The starting design was an antibody Fv that lay across helices, strands and loops of a DUF5615 family PIN-like protein from Cytophagales. All structures and changes in binding described here were computed, and none was checked by experiment.

Target: MIVADESLNANFTHELRKLGYEIYAIQESDAGISDKEVIEISKRLGSILITEDKDFGEWIFSHHIKDLSVIFLRYEKKYFEKVLNALIDSLNQIDQEPDYQFITITKDKIRKRKL

Starting design: VH: EVQLQQSGAELVKPGASVKLSCTASGFTIAVAFMHWVKQRPEQGLEWIGRIVPKIDDIKYDPKFQGKATITADTSSNTAYLQLSSLTSEDTAVYYCARGDVMDYWGQGTTLTVSS VL: DIVLTQSQKFMSTSVGDRVSVTCKASQNINYNLAWYQQKPGQSPKALIYSADVRYSGVPDRFTGSGSGTDFTLTISNVQSEDLAEYFCQQNAGSRYTFGGGTKLEIK

Predicted complex (target, then binder):
């Protein structure tokens, strides 16, 4: 199960569902909850969290969160297809990794950091 | 293979309570959406609510708050629907379904509330 | 409170025809709409999710289309086994809702 933060563009949720991913979308289930609450849901579900909100990165590192894989997307809308393809690749790689990861995806690169 | 096996038909008196069960095989309910849906004869489908068992996250349609109680037992891989203060309006077929997009449905349980 | 309206309660068609079942949402739900088929005496079967994505095993004569507020299930080359009631359902909010259903009869 994937947790989609409220900041995530709904078109990503739509495309991931087409591929068979089950999505806990915060905008659908729990609109308006805090970043702390989103992180707790994601950890309790054993899920990968996808967000466009850079405050999650700040929150994870400042609070030493090491038990949640996070994919942070930073992109312009015209690059949606490139970022979607990179997102799918990153999801497949996290599935094969023993360690929790913090992944940043932009139009040009994927940056990974072990937590 | 995915299966949802629901408990057998129930005949109950008005004012009683009943607890219906839905046992999953081929997947764990712990990190899945598990839904309950009501259908009266010649009536449409009515969503009652759903649970995500691992986080005990339960949502109800307002129409069923106070009437329905949704629970789950992850050790037996079973979701439950309890209906209280039964009336003739509760006579229906009750379905369980799984997933954020309700991709698999149980066979249904017929509940008859009769004096 | 997202209300789904299926304005046609009953439709009649013939084998080989094309028929369209409509569903209108009371507000924008993007692509968060599914279609179900319920044959007499059976539980509902999932046909379409995310407005236009067929489930595995669903014949390609079933096509979902639309986004936002207006959605359509189209059945091309209707077969006798398509005799059923068809429901739309939304998952855009915390509470799921169903349309009232459309009964398709085959002459």
């Amino acid at each position: 199960m994937i947790v989609a933060d409220e900041s995530l563009n709904a078109n990503f949720t739509h495309e991931l569902r087409k591929l068979g991913y089950e999505i806990y979308a915060i905008q659908e289930s729990d609109a308006g909850i805090s970043d702390k609450e989103v992180i707790e849901i994601s950890k309790r579900l054993g899920s990968i969290l996808i967000t466009e909100d850079k405050d999650f990165g700040e929150w994870i590192f400042s609070h030493h969160i090491k038990d949640l894989s996070v994919i942070f997307l930073r992109y312009e809308k015209k690059y949606f297809e490139k970022v979607l393809n990179a997102l799918i690749d990153s999801l497949n790689q996290i599935d094969q990794e023993p360690d929790y990861q913090f992944i940043t995806i932009t139009k040009d690169k994927i940056r990974k950091r072990k937590l | 293979e995915v299966q949802l096996q629901q408990s057998g038909a129930e005949l109950v008196k008005p004012g009683a309570s009943v607890k219906l069960s839905c046992t999953a095989s081929g997947f764990t309910i712990a990190v899945a959406f598990m839904h309950w849906v009501k259908q009266r004869p010649e009536q449409g489908l009515e969503w009652i609510g759903r649970i995500v068992p691992k986080i005990d996250d339960i949502k109800y349609d307002p129409k069923f708050q106070g009437k329905a109680t949704i629970t789950a037992d992850t050790s037996s891989n079973t979701a439950y629907l309890q209906l209280s203060s039964l009336t003739s309006e509760d006579t229906a077929v009750y379905y369980c379904a799984r997933g954020d997009v309700m991709d698999y449905w149980g066979q249904g349980t017929t509940l008859t509330v009769s004096s | 409170d997202i209300v789904l309206t299926q304005s046609q309660k009953f439709m009649s068609t013939s084998v080989g025809d094309r028929v369209s079942v409509t569903c209108k949402a009371s507000q924008n739900i993007n692509y968060n709409l599914a279609w179900y088929q319920q044959k007499p005496g059976q539980s509902p079967k999932a046909l379409i999710y995310s407005a236009d994505v067929r489930y595995s095993g669903v014949p390609d004569r079933f096509t979902g289309s639309g986004s936002g507020t207006d959605f359509t299930l189209t059945i091309s080359n209707v077969q006798s086994e398509d005799l059923a009631e068809y429901f739309c359902q939304q998952n855009a909010g915390s509470r799921y809702t169903f349309g009232g259903g459309t009964k398709l009869e085959i002459k």

Binder residues are marked HC (heavy chain) or LC (light chain) and numbered sequentially along each chain. HC Phe33 rested on target Met1, Glu22 and Tyr24, while HC Asp100 formed a salt bridge with target Arg17. CDR-H2 reached target Tyr24, Ser29, Asp30, Arg44 and Leu45, and the light chain covered target His14, Arg17, Lys18 and Glu28. Each variant was built on and compared with the baseline, the best design so far.

## Variant 1

HC V52L+D57N was expected to reduce affinity and was dropped. HC Val52 had packed against target Tyr24, and HC Asp57 had hydrogen-bonded to it. The variant could not be placed reliably, but disturbing these contacts may have outweighed any relief of repulsion between HC Asp57 and target Asp30.

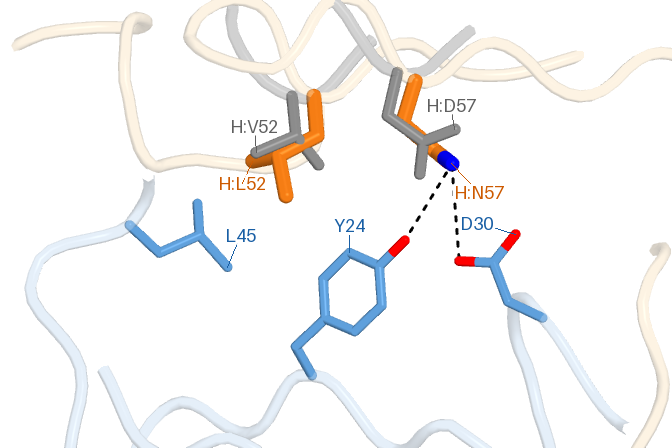
HC V52L+D57N is shown with target Tyr24, Asp30 and Leu45, with old side chains gray, new ones orange and target residues blue. Dashes in these pictures mark polar contacts in a single prediction; the text counts only contacts that most of the models share.

## Variant 2

With HC D100I + LC S50N, the modelled interface deteriorated sharply, and the baseline stood. HC Asp100 had paired with target Arg17 and hydrogen-bonded to the backbone of target Ile23, whereas LC Ser50 only grazed the target. Isoleucine can make neither side-chain interaction, a plausible cause, although the new pose was uncertain and the edits were not separated.

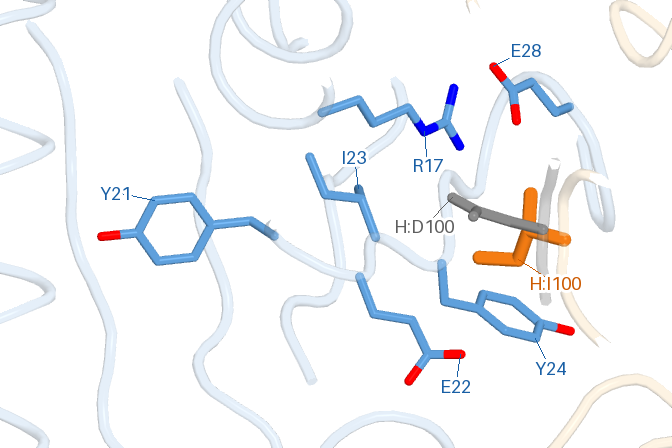
HC D100I appears with target Arg17, Glu22, Ile23 and their neighbours.

## Variant 3

HC F33A+D57E was expected to reduce affinity greatly and was discarded. Alanine removed the ring that had covered target Met1, Glu22 and Tyr24, and glutamate lengthened an acid already near target Asp30. Either could have contributed, and no dependable pose emerged.

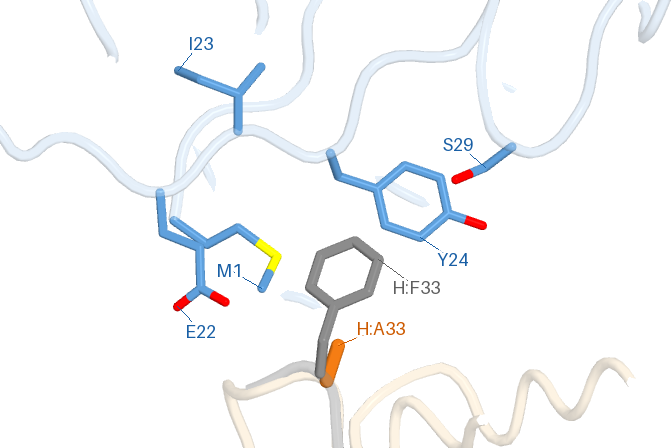
HC F33A is laid onto the baseline pose beside target Met1, Glu22 and Tyr24.

## Variant 4

LC S50I made the modelled interface deteriorate, so serine stayed. It had only brushed target His14 and Arg17. The new contacts were unresolved, but a branched hydrophobic side chain may have fitted poorly beside these polar residues.

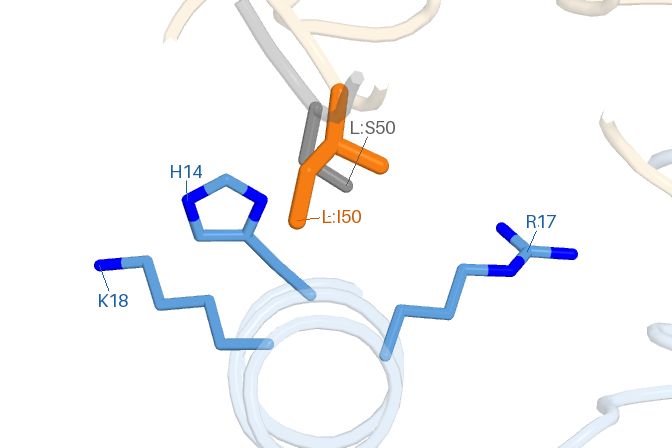
LC S50I is drawn with target His14, Arg17 and Lys18.

## Variant 5

For HC F33N+K59H + LC D52L, a large reduction in affinity was expected, and none of the edits was kept. Besides the HC Phe33 ring, the variant gave up HC Lys59, which had formed a salt bridge with target Asp30 and a hydrogen bond to the backbone of target Ser29. LC Asp52 had made little contact. With three edits and no trustworthy pose, the cause remained open.

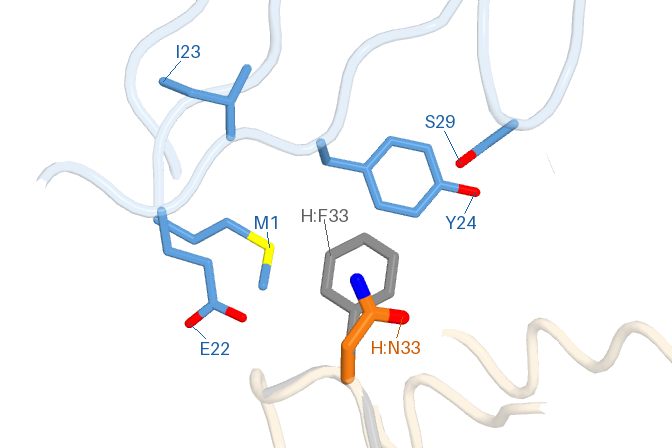
HC F33N is overlaid on the baseline pose near target Met1, Glu22 and Tyr24.

## Variant 6

LC V53A was expected to enhance affinity and became the baseline. Both valine and alanine packed against target Lys18, so the contacts did not explain the gain. Perhaps the smaller side chain left the lysine more room.

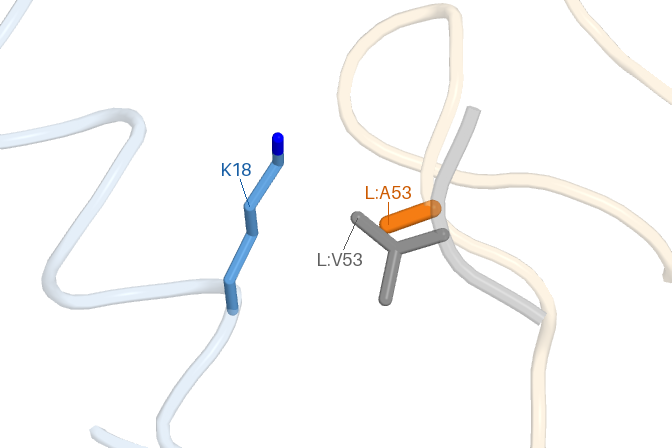
LC V53A is shown beside target Lys18.

## Variant 7

Under HC F33Y+I55L + LC S94N, the modelled interface deteriorated severely, leaving the baseline unchanged. HC Ile55 had lain against target Arg44 and Leu45, and LC Ser94 had shared a backbone hydrogen bond with target Glu28. The added hydroxyl at HC position 33 might have crowded the ring's packing site, but the pose was unreliable and no edit could be singled out.

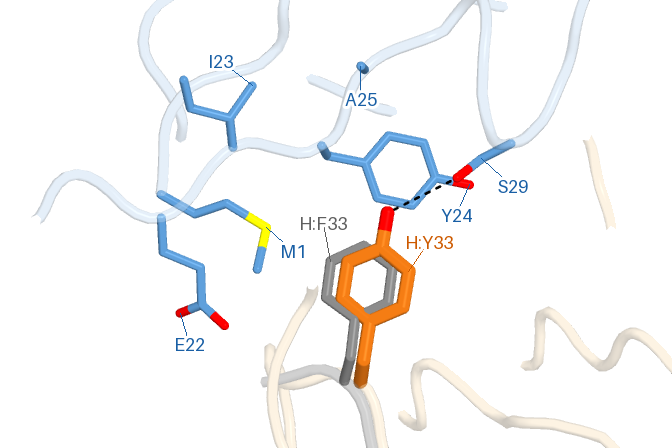
HC F33Y appears with target Met1, Glu22, Tyr24 and nearby residues.

## Variant 8

LC Y31H+N91S was expected to reduce affinity and was set aside. Histidine still packed on target His14, though with a smaller ring, and serine lost the faint contact that LC Asn91 had made with target Arg17. Elsewhere, LC Asn32 gained a hydrogen bond to target Arg17, while LC Ser94 stopped packing on target Ser29. Thinner packing may have outweighed the new bond.

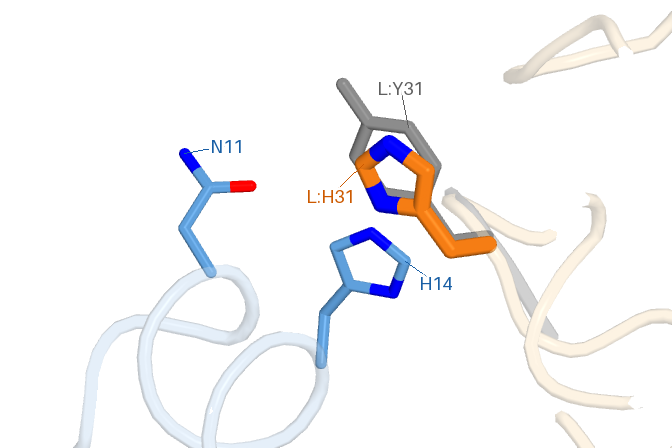
LC Y31H is drawn with target Asn11 and His14.

## Variant 9

HC G99Q + LC D52Q caused a large deterioration of the modelled interface and was not retained. In this baseline, LC Asp52 formed a salt bridge with target Lys18, which neutral glutamine could not preserve. HC Gly99 had lain just within reach of target Glu22, possibly with little room for a side chain. No firm pose was available to test either idea.

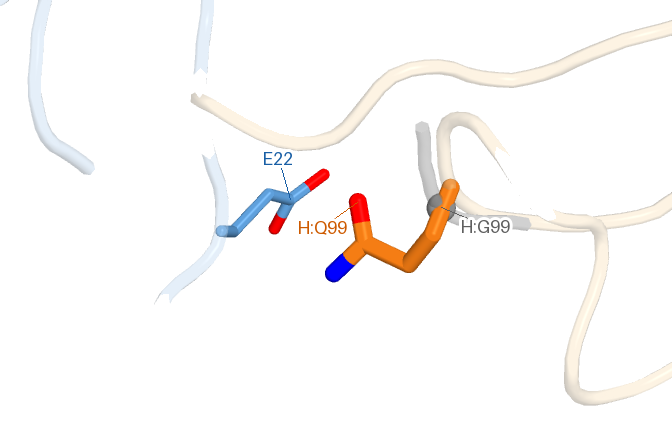
HC G99Q is superimposed on the baseline pose next to target Glu22.

## Variant 10

HC A32S+F33A + LC N30D was expected to reduce affinity steeply and was rejected. HC Ala32 and LC Asn30 had scarcely met the target. Loss of the HC Phe33 ring was therefore again the leading suspect, though the variant's placement was uncertain.

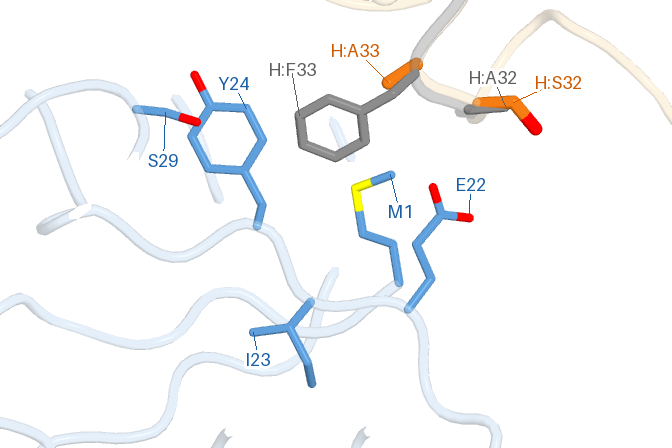
HC A32S+F33A is laid onto the baseline pose with target Met1, Glu22 and Tyr24.

## Variant 11

With LC A92D alone, the modelled interface deteriorated greatly, so alanine remained. It had lightly touched target Gln27 and Glu28. No clear pose resulted, but repulsion between the new aspartate and target Glu28 was a reasonable inference.

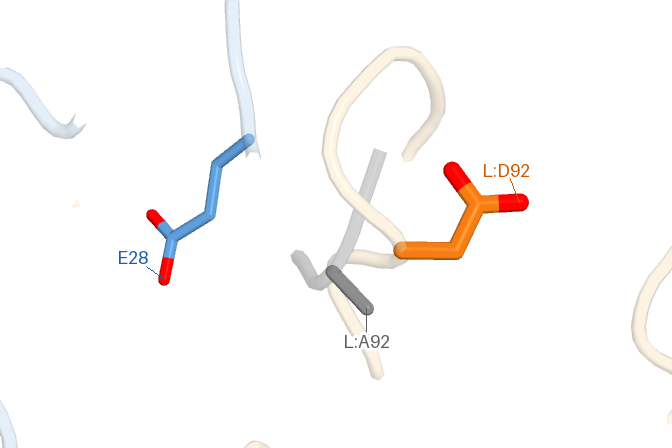
LC A92D is shown near target Glu28.

## Variant 12

HC A32S+V101T improved the modelled interface, and both edits were carried forward. Before and after, HC position 32 only skimmed target Met1 and Glu22, as HC position 101 did target Arg17. Small hydroxyl side chains may have suited these charged surroundings, but the contacts revealed no cause.

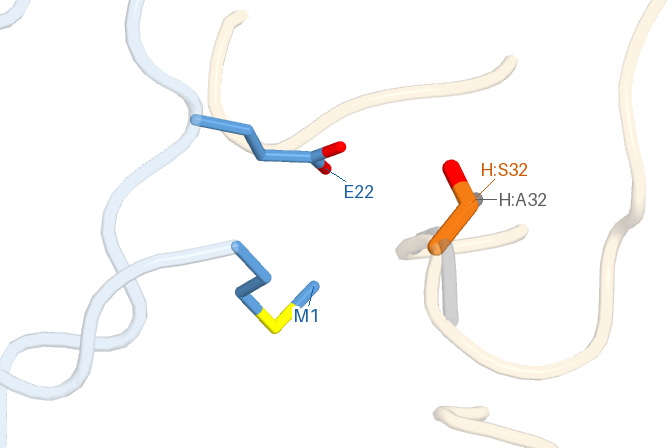
HC A32S appears beside target Met1 and Glu22.

## Variant 13

HC P53A + LC N91Y+S94A was expected to enhance affinity and became the baseline. LC Tyr91 packed against target Arg17, which asparagine had hardly reached, and aromatic rings often pair well with arginine. LC Ala94 kept the backbone hydrogen bond to target Glu28, though its packing on target Ser29 was absent in this model.

HC position 53 had no steady target contact as either residue, yet its surroundings changed. HC Val31 gained packing on target Leu45, HC Ile55 gained packing on target Tyr24, and a backbone hydrogen bond to target Arg44 passed from HC Ile55 to HC Lys54. Removing proline may have let CDR-H2 settle, but the credit could not be divided among the edits.

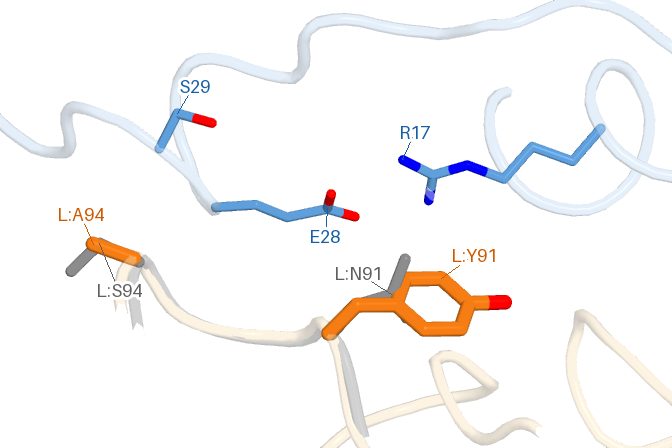
LC N91Y+S94A is drawn with target Arg17, Glu28 and Ser29.

## Variant 14

After LC Y55R+R95I, the modelled interface improved, and both edits were kept. Neither position touched the target consistently before or after, so direct contacts left the gain unexplained.

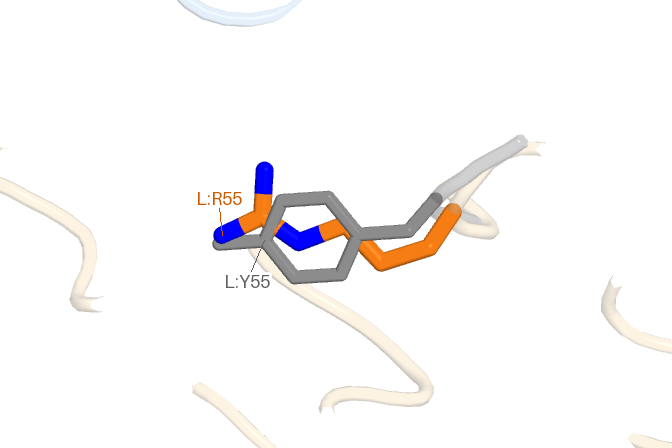
LC Y55R is shown with no target residue close enough to draw.

## Variant 15

HC I55L left the expected affinity about the same, and isoleucine stayed. Both isomers packed on target Tyr24, Ile41, Arg44 and Leu45, although HC Lys54 lost its packing on target Leu45. This tolerance suggested that variant 7, built on an earlier baseline, had suffered mainly from its other edits.

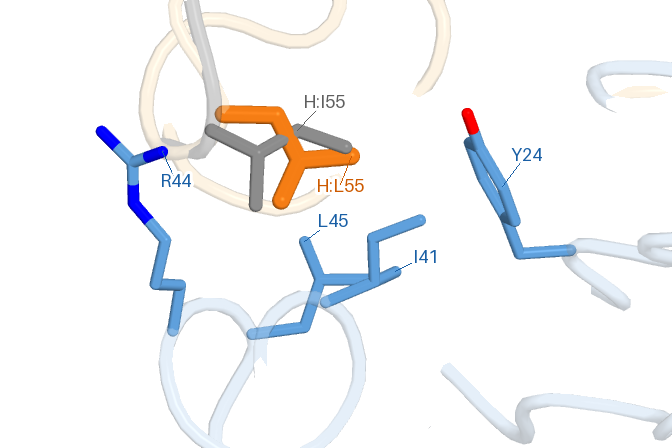
HC I55L appears among target Tyr24, Ile41, Arg44 and Leu45.

## The final design and its lessons

The best design was variant 14, which carried HC A32S+P53A+V101T and LC V53A+Y55R+N91Y+S94A+R95I. Together, these edits were expected to enhance affinity greatly over the start, and the interface was modelled with confidence.

Final design: VH: EVQLQQSGAELVKPGASVKLSCTASGFTIAVSFMHWVKQRPEQGLEWIGRIVAKIDDIKYDPKFQGKATITADTSSNTAYLQLSSLTSEDTAVYYCARGDTMDYWGQGTTLTVSS VL: DIVLTQSQKFMSTSVGDRVSVTCKASQNINYNLAWYQQKPGQSPKALIYSADARRSGVPDRFTGSGSGTDFTLTISNVQSEDLAEYFCQQYAGAIYTFGGGTKLEIK

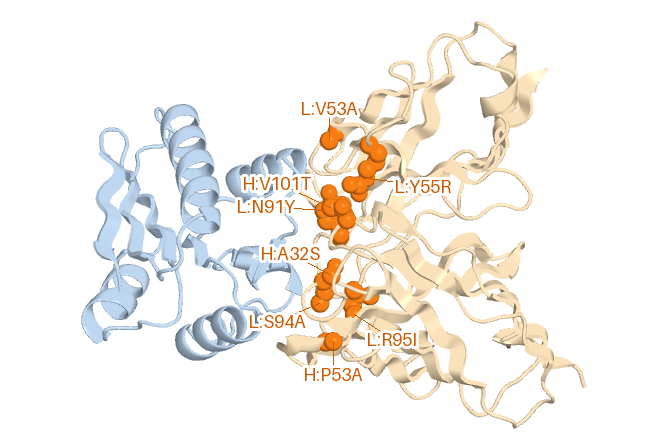
The whole final complex is shown with the target pale blue, the binder pale orange and the side chains that differ from the start as orange spheres.

On the heavy chain, the predictions favored Phe33 over target Met1, Glu22 and Tyr24, and Asp100 against target Arg17. Every variant replacing either fared far worse, though always alongside other edits. HC position 55 accepted isoleucine or leucine against the patch around target Leu45. The favored design also kept HC Val52 and Asp57 on target Tyr24 and HC Lys59 opposite target Asp30, and in its final model HC Ser32 hydrogen-bonded to target Glu22.

On the light chain, the predictions favored a small Ala53 and an acidic Asp52 at target Lys18. They also favored designs with aromatic LC Tyr31 on target His14 and LC Tyr91 on target Arg17, while either serine or alanine at LC position 94 supplied the backbone bond to target Glu28. The clearest things to avoid were an acid at LC position 92, near target Glu28, and a bulky hydrophobic side chain at LC position 50, even though both positions had made little contact to begin with.